# Editing a nanobody against a LytR/AlgR-family response regulator, one design at a time

The target is a LytR/AlgR family response regulator transcription factor from Actinomycetes; the sequence may be just one domain of it.

Target sequence: MNAAVDYPQTAPASLRVLAVDDEPPALDELAFLLRADPRVAKVTTATDATEALRVLRDTDVDAVFLDIRMPGLDGMELARLLARFAKPPAIVFVTAYDDRAAEAFDLGVTDYVRKPVQADRVAESLRRG

Starting nanobody sequence: DVQLVESGGGLVNPGGSLRLSCAASGRTSGSILMGWFRQAPGKEREFVVAIDILGDTLDAVSLEGRFTISRDNAKNTVYLQINSLRPEDTAVYYCASAMSLLGEEPLTEEEVDYWGQGTLVTVSS

Predicted starting complex, target first:
């Protein structure tokens, strides 16, 4: 939509986002913050990497907010897989600590967000992606 | 890195069955897709069958359903059941893995990230 006159600077909701975290309270909080952002049209959630991969196979996703520490296939491993896609989604890591930030930088992820997650930090990540 | 260890090869009579195993160790991301190729004497290595971490499978059309793959994600191990064995199935069978999900087409050698050393299956004539 190209609205050019005295229209607020809010773009129409267009982003399809996947949130991945193996801890339901953290996942619910992140999904709530994402759904509140005016740029986001749809939020899908997954509690592990296998569920996340199924979503990515079956639907279009513009950005993935991804917890690093998960059992089995962890978030860093999932991000490496996603980077091999022809059109990879934007990747935002969400973590309690900074210990994997250099590795995330080497993958070229869009952002690296500290927990606890706040609405203005989520908005910044979405602007980057 | 990922290491792939095959087992289960050997000599079998025509019409018999054999079960191959491949255990993957190392990073799980390197074994998202696991499968089998084979190389008969004097021939190029060819795709046989693959299974991804989601359980979707794809086999080569020429195998007529005689090859069944299954996967135990907890052990990061795949199994290849080969039934109704024929002399032309004689080959070295290689476990292969890749950092991708199954597509609609057979896996090519260029798409494989890790290879096992191979296990020989001989079908007597």
């Amino acid at each position: 939509m190209n609205a050019a006159v005295d229209y607020p600077q809010t773009a129409p909701a267009s982003l399809r986002v996947l949130a991945v975290d193996d801890e339901p309270p953290a996942l619910d909080e992140l999904a709530f913050l994402l759904r509140a952002d005016p740029r986001v049209a749809k939020v899908t959630t997954a509690t592990d990497a296998t569920e996340a991969l199924r979503v990515l196979r079956d639907t279009d996703v513009d950005a993935v907010f991804l917890d690093i520490r998960m059992p089995g296939l962890d978030g860093m491993e999932l991000a490496r897989l996603l980077a091999r896609f022809a059109k990879p989604p934007a990747i935002v890591f969400v973590t309690a600590y900074d210990d994997r930030a250099a590795e995330a930088f080497d993958l070229g992820v869009t952002d690296y967000v500290r927990k606890p997650v706040q609405a203005d930090r989520v908005a910044e990540s979405l602007r980057r992606g | 890195d990922v290491q792939l260890v095959e087992s289960g090869g050997g000599l079998v009579n025509p019409g018999g069955s054999l079960r191959l195993s491949c255990a993957a160790s190392g990073r799980t991301s390197g074994s998202i897709l696991m499968g089998w190729f084979r190389q008969a004497p004097g021939k190029e290595r060819e795709f046989v069958v693959a299974i991804d971490i989601l359980g979707d499978t794809l086999d080569a059309v020429s195998l007529e359903g005689r090859f069944t793959i299954s996967r135990d994600n907890a052990k990061n191990t795949v199994y290849l059941q080969i039934n109704s064995l024929r002399p032309e199935d004689t080959a070295v069978y290689y476990c292969a893995s890749a950092m991708s999900l199954l597509g609609e087409e057979p896996l090519t050698e260029e798409e494989v990230d890790y290879w096992g050393q191979g296990t020989l299956v001989t079908v007597s004539s």

Residues are numbered sequentially along each chain, so the nanobody numbers are not a standard antibody scheme. Every structure and every binding outcome here is computed; nobody has measured any of them.

The site on the target is mostly helical: Thr50, Leu53, Arg54, Arg57, Glu77, Arg80, Leu81 and Arg84, with Gly72, Leu73 and Phe85 in loops. It mixes greasy leucines with many arginines and one acidic residue, Glu77. In the starting model, the binder's CDR1 lies over Leu73, Glu77 and Leu81, its CDR2 covers Thr50 to Arg57, and its CDR3 reaches Leu53 and Arg84. The binder's Asp56 and Asp113 form salt bridges with the target's Arg57 and Arg84, while its Arg27 sits close to the like-charged Arg80.

Each design is compared with the parent, the best design so far. The edits come before the outcome, so you can guess first.

## 1. Asparagine in place of Thr28

Thr28 is in CDR1. It rests against the target's Leu73, and its backbone hydrogen-bonds to Glu77. This design is predicted to bind about as well as the parent, which stays as it was. Asn28 keeps both contacts, and its side chain adds a hydrogen bond to the backbone of Gly72. One polar residue replaces another of similar size, which may be why little changes.

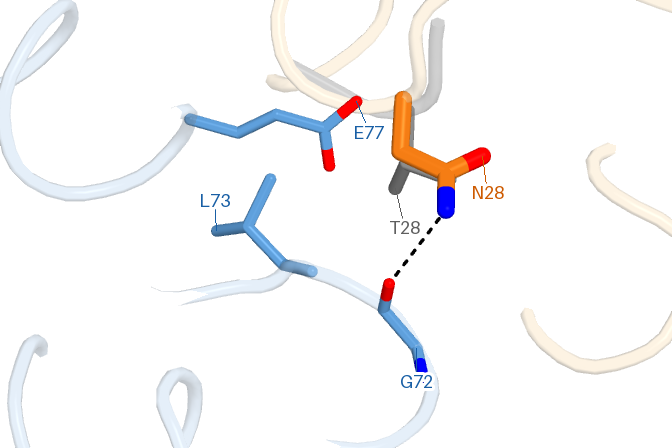
Asparagine in place of Thr28 (old side chain gray, new one orange), with the target's Gly72, Leu73 and Glu77 in blue. Only one of the repeated predictions is pictured each time, with dashes for its possible hydrogen bonds; the text goes by what most predictions agree on, which may be fewer bonds.

## 2. Alanine in place of Thr28, glutamate in place of Asp56

Thr28 has the contacts just described. Asp56, in CDR2, holds a salt bridge with the target's Arg57. Together the edits are predicted to impair binding severely, and the parent is kept. The model gives no trustworthy placement for this design, so its contacts can't be read. Alanine does remove a polar side chain and glutamate is longer than aspartate, but nothing here separates the two effects.

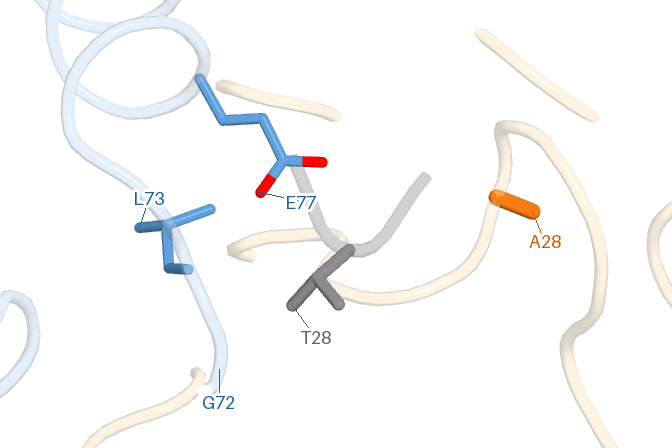
Alanine in place of Thr28, laid onto the earlier design's pose, with the target's Gly72, Leu73 and Glu77.

## 3. Serine in place of Gly30, methionine in place of Leu101

Gly30, in CDR1, has no steady contact with the target. Leu101, in CDR3, sits against the target's Leu53. This design ranks better, and it becomes the parent. Ser30 still has no steady contact. Met101 keeps Leu53 and also reaches Phe85, while the neighboring Met99 now covers Leu81 too. The longer, still greasy side chain at 101 is a plausible source of the gain, though the pair was tested only together.

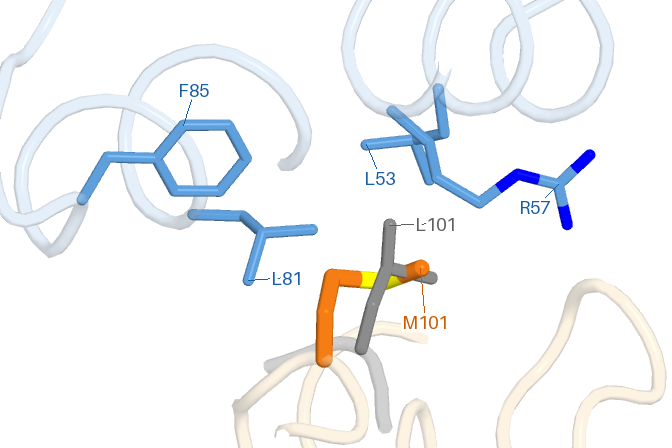
Methionine in place of Leu101, with the target's Leu53, Arg57, Leu81 and Phe85.

## 4. Alanine in place of Asp56, methionine in place of Ser100

Asp56 still pairs with the target's Arg57. Ser100, in CDR3, makes only marginal contact with Leu81. The double edit is expected to reduce affinity by a large margin, so the parent stands. No reliable pose comes out of the model. Alanine has no charge to offer Arg57, which probably hurts, but the methionine could share the blame.

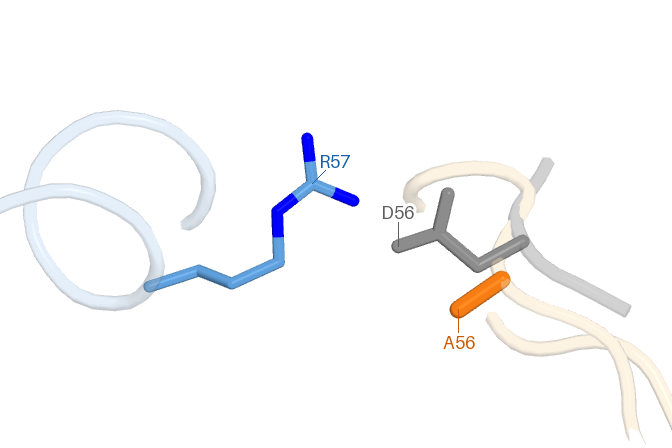
Alanine in place of Asp56, with the target's Arg57.

## 5. Glutamate in place of Asp56, glutamate in place of Met99

In the parent, Asp56 has its salt bridge with Arg57. Met99, in CDR3, lies against the target's Arg80, Leu81 and Arg84, and its backbone hydrogen-bonds to Arg84. This design ranks worse and is dropped. Glu56 keeps the salt bridge. Glu99 keeps only the backbone hydrogen bond, and the binder's Asp113 loses its salt bridge with Arg84. New contacts from Thr28 to Gly72, Ser29 to Glu77 and Met101 to Leu81 don't make up for this. Swapping a greasy side chain for a charged one at 99 likely costs packing, though both edits are in play.

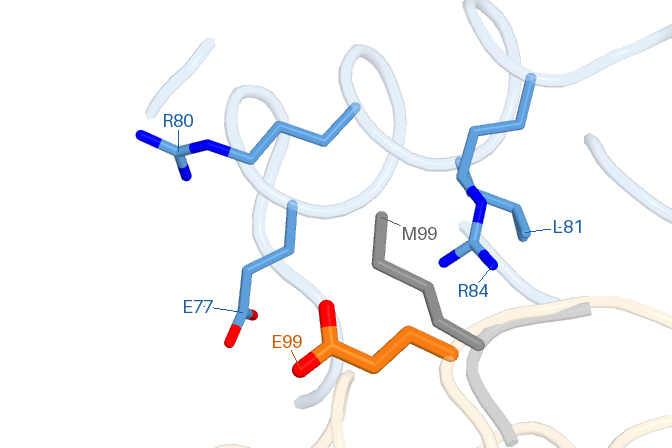
Glutamate in place of Met99, with the target's Glu77, Arg80, Leu81 and Arg84.

## 6. Phenylalanine in place of Ile32

Ile32, in CDR1, nestles against the target's Leu73 and Leu81. The edit is predicted to impair binding, and the parent carries on unchanged. Phe32 touches the same two leucines, but the binder's Met101 gives up Leu53 for Leu81. The larger ring may be crowding its neighbors, since greasiness itself is not lost.

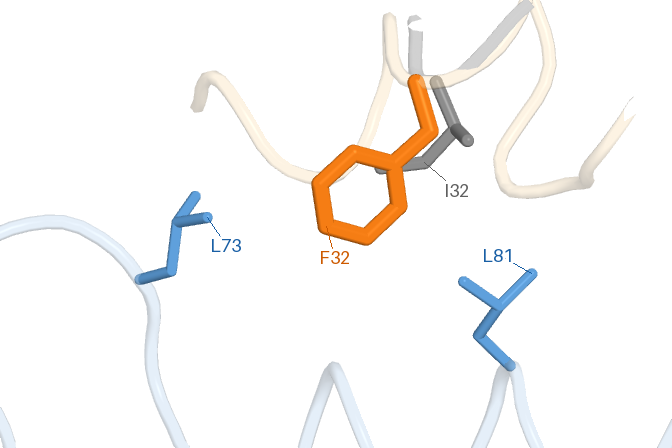
Phenylalanine in place of Ile32, with the target's Leu73 and Leu81.

## 7. Methionine in place of Ser100

This is one of the two edits from design 4, now alone. Ser100 only grazes the target's Leu81. The design ranks worse, so Ser100 stays. Met100 has the same slight contact, and the contacts don't explain the drop. Because design 4 fared much worse than this one against the same parent, its loss of Asp56 probably did harm of its own.

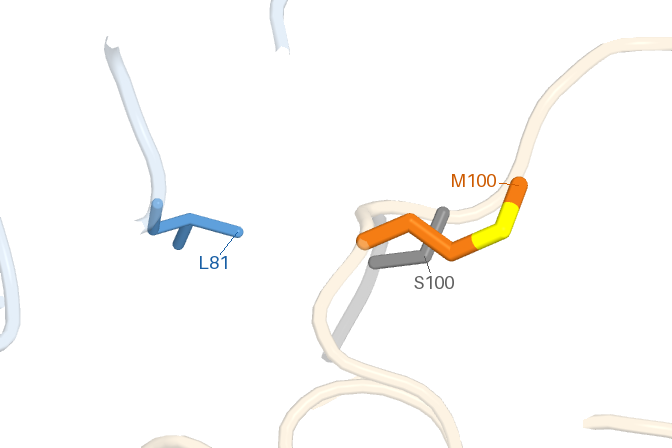
Methionine in place of Ser100, with the target's Leu81.

## 8. Phenylalanine in place of Met99

Met99 lies against the target's Arg80, Leu81 and Arg84, with its backbone hydrogen-bonded to Arg84. The edit is predicted to improve binding, and this design is the new parent. Phe99 keeps Arg80, Leu81 and the backbone hydrogen bond, but not the side-chain contact with Arg84. Around it, Arg27 gains a salt bridge with Glu77, Ser29 now hydrogen-bonds to Glu77, and Met101 adds Leu81; Asp113 loses its salt bridge with Arg84. A greasy ring of this size seems to suit the spot, and the new polar contacts to Glu77 may help.

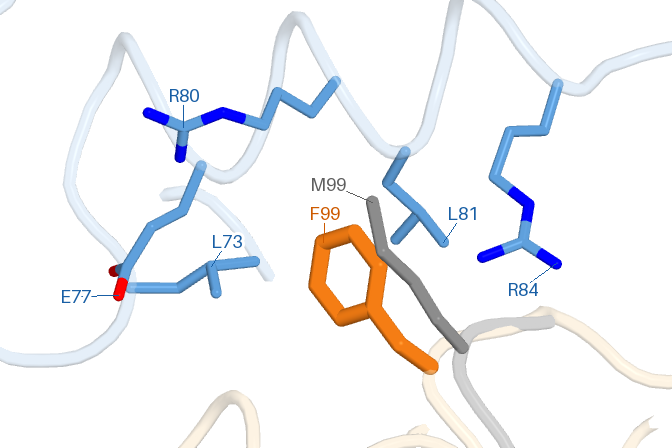
Phenylalanine in place of Met99, with the target's Leu73, Glu77, Arg80, Leu81 and Arg84.

## 9. Threonine in place of Asp56, tryptophan in place of Phe99

Asp56 holds its salt bridge with the target's Arg57; Phe99 covers Arg80 and Leu81. Together these edits are expected to reduce affinity sharply, and the parent is retained. Trp99 actually touches more of the target: Leu73, Glu77, Arg80, Leu81 and Arg84. Thr56 has only a hydrogen bond to Arg57. Losing the negative charge opposite an arginine is a likely part of the cost, but the tryptophan can't be cleared.

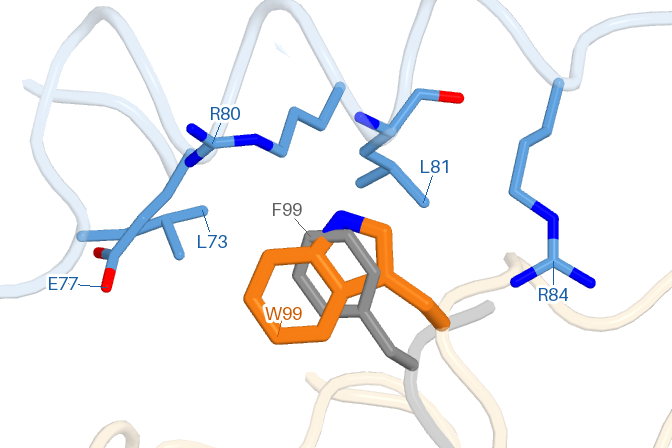
Tryptophan in place of Phe99, with the target's Leu73, Glu77, Arg80, Leu81 and Arg84.

## 10. Asparagine in place of Ser31, valine in place of Ile32

Ser31 has no steady contact, and Ile32 sits on the target's Leu73 and Leu81. The predicted binding is essentially level with the parent, which is kept. Asn31 still touches nothing steadily. Val32 holds Leu81 but loses Leu73, while Phe99 picks up Glu77. Valine is only slightly smaller than isoleucine and just as greasy, which may be why the change is tolerated.

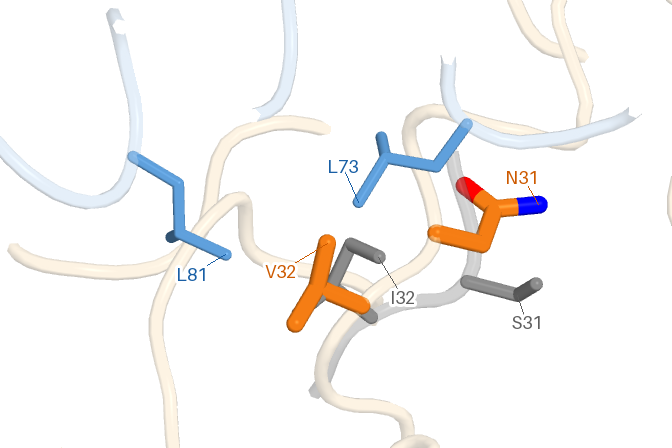
Valine in place of Ile32 and asparagine in place of Ser31, with the target's Leu73 and Leu81.

## 11. Tryptophan in place of Phe99, phenylalanine in place of Met101

Phe99 covers the target's Arg80 and Leu81, and Met101 sits among Leu53, Leu81 and Phe85. This design ranks far worse, and neither edit is carried forward. The model places it too uncertainly to read any contacts. Two bulkier rings side by side may be more than the site can hold, but which one matters more is unknown.

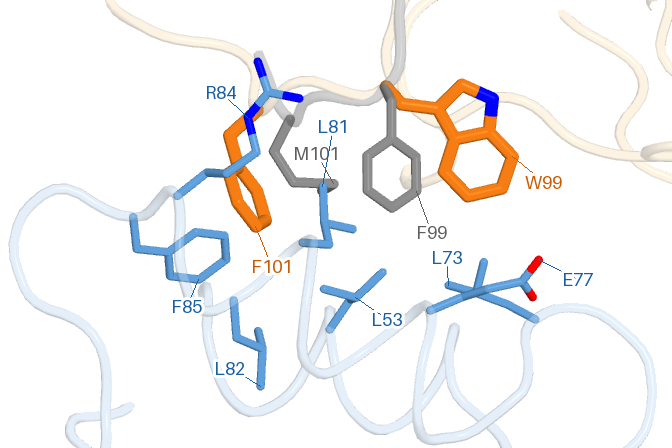
Tryptophan in place of Phe99 and phenylalanine in place of Met101, laid onto the earlier design's pose, with the target's Leu53, Leu73, Glu77, Leu81, Leu82, Arg84 and Phe85.

## 12. Phenylalanine in place of Ser29

Ser29, in CDR1, hydrogen-bonds to the target's Glu77. The edit is predicted to weaken binding, and Ser29 remains. Phe29 lies on Gly72 and Leu73 instead, and Phe99 gains contact with Glu77. The greasy ring can't replace the lost hydrogen bond to an acidic residue, which probably explains the drop.

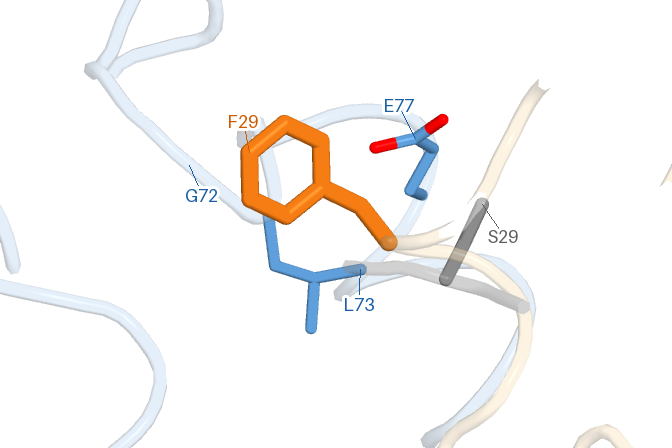
Phenylalanine in place of Ser29, with the target's Gly72, Leu73 and Glu77.

## 13. Aspartate in place of Leu54

Leu54, in CDR2, spreads over the target's Thr50, Leu53, Arg54 and Arg57. This single edit is expected to cut affinity heavily, and the parent is unchanged. There is no dependable pose to inspect. Aspartate is small and charged, so it likely can't fill a greasy spot beside Leu53, even with two arginines close by.

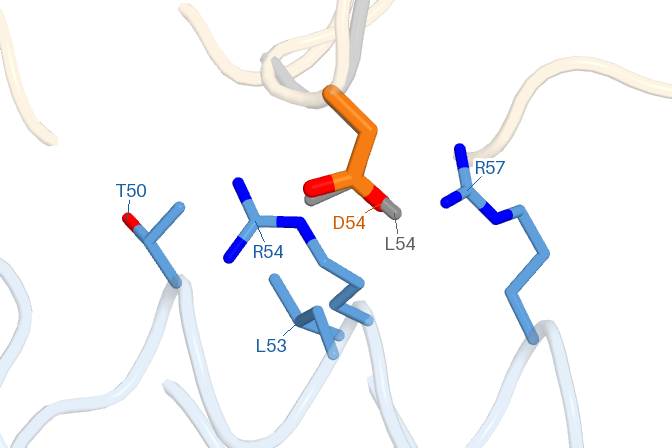
Aspartate in place of Leu54, laid onto the earlier design's pose, with the target's Thr50, Leu53, Arg54 and Arg57.

## 14. Leucine in place of Ile32, alanine in place of Leu54

Ile32 rests on the target's Leu73 and Leu81, and Leu54 covers Thr50, Leu53, Arg54 and Arg57. The pair ranks far worse than the parent, which is kept. Again the predicted pose is too unsure to interpret. Alanine strips most of the greasy surface from position 54, a likely cause, but the leucine's share is untested.

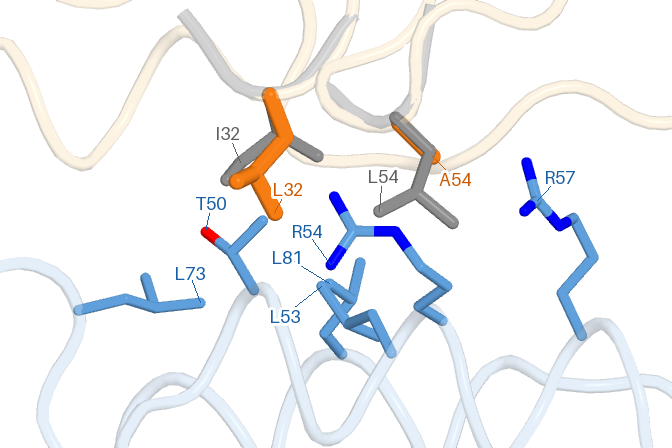
Alanine in place of Leu54 and leucine in place of Ile32, laid onto the earlier design's pose, with the target's Thr50, Leu53, Arg54, Arg57, Leu73 and Leu81.

## 15. Proline in place of Ser29, tyrosine in place of Phe99

Ser29 hydrogen-bonds to the target's Glu77; Phe99 covers Arg80 and Leu81, with a backbone hydrogen bond to Arg84. Together the edits are predicted to impair binding badly, and the parent survives. Pro29 touches Leu73 and Glu77 without the hydrogen bond. Tyr99 contacts only Arg84. Asp113 regains its salt bridge with Arg84, but Arg27 loses its own with Glu77. Lost polar contacts to Glu77 and lost cover over Leu81 both fit the result.

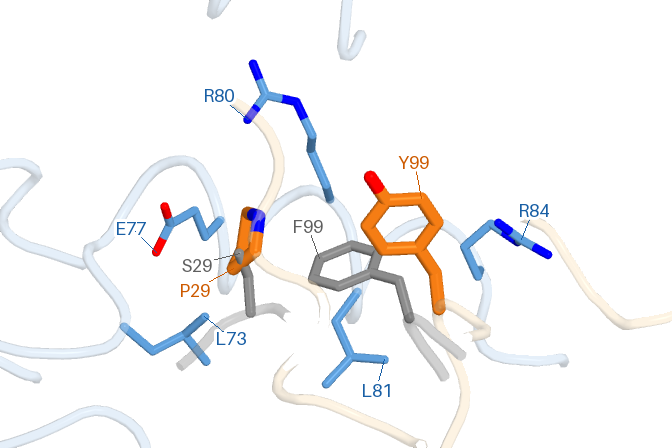
Tyrosine in place of Phe99 and proline in place of Ser29, with the target's Leu73, Glu77, Arg80, Leu81 and Arg84.

## The best design

The best design is number 8, which carries Ser30, Phe99 and Met101. It is predicted to bind far better than the start, with moderate confidence in its modelled interface.

Final nanobody sequence: DVQLVESGGGLVNPGGSLRLSCAASGRTSSSILMGWFRQAPGKEREFVVAIDILGDTLDAVSLEGRFTISRDNAKNTVYLQINSLRPEDTAVYYCASAFSMLGEEPLTEEEVDYWGQGTLVTVSS

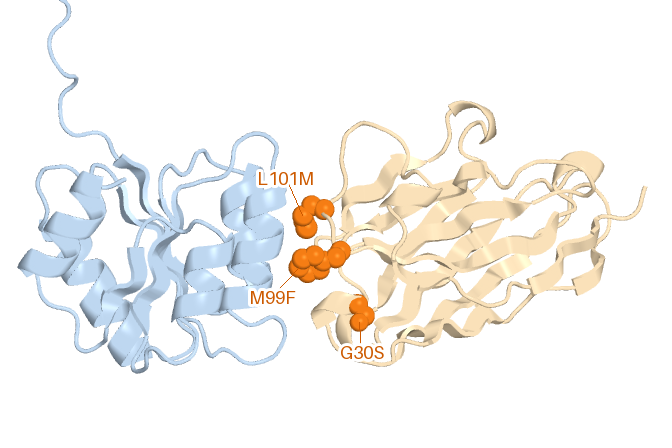
The whole final complex, target pale blue and binder pale orange, with the side chains that differ from the start as orange spheres.

## What this target wants from a binder

The predictions favor a greasy core flanked by charge pairs. At binder position 54, keep leucine over the target's Leu53 and its neighbors: aspartate alone is predicted to be very costly, and alanine fares badly in a pair. At 32, favor a mid-sized branched side chain against Leu73 and Leu81; isoleucine and valine look equivalent, while phenylalanine ranks worse.

In CDR3, phenylalanine is the best residue seen at 99. Glutamate, tryptophan and tyrosine all appear in losing designs, though always beside another edit. Methionine at 101 looks good for reaching Leu53, Leu81 and Phe85, with the same caution. Leave Ser100 small.

For charge, keep Asp56 facing Arg57. Every design that changes it ranks worse, and although none tests it alone, designs 4 and 7 together point to its value. Near Glu77, keep the small polar Ser29 and the positive Arg27. Position 28 accepts asparagine, but that brings no predicted gain. Above all, avoid putting charge where the leucines need cover, or bulk where the fit is already close.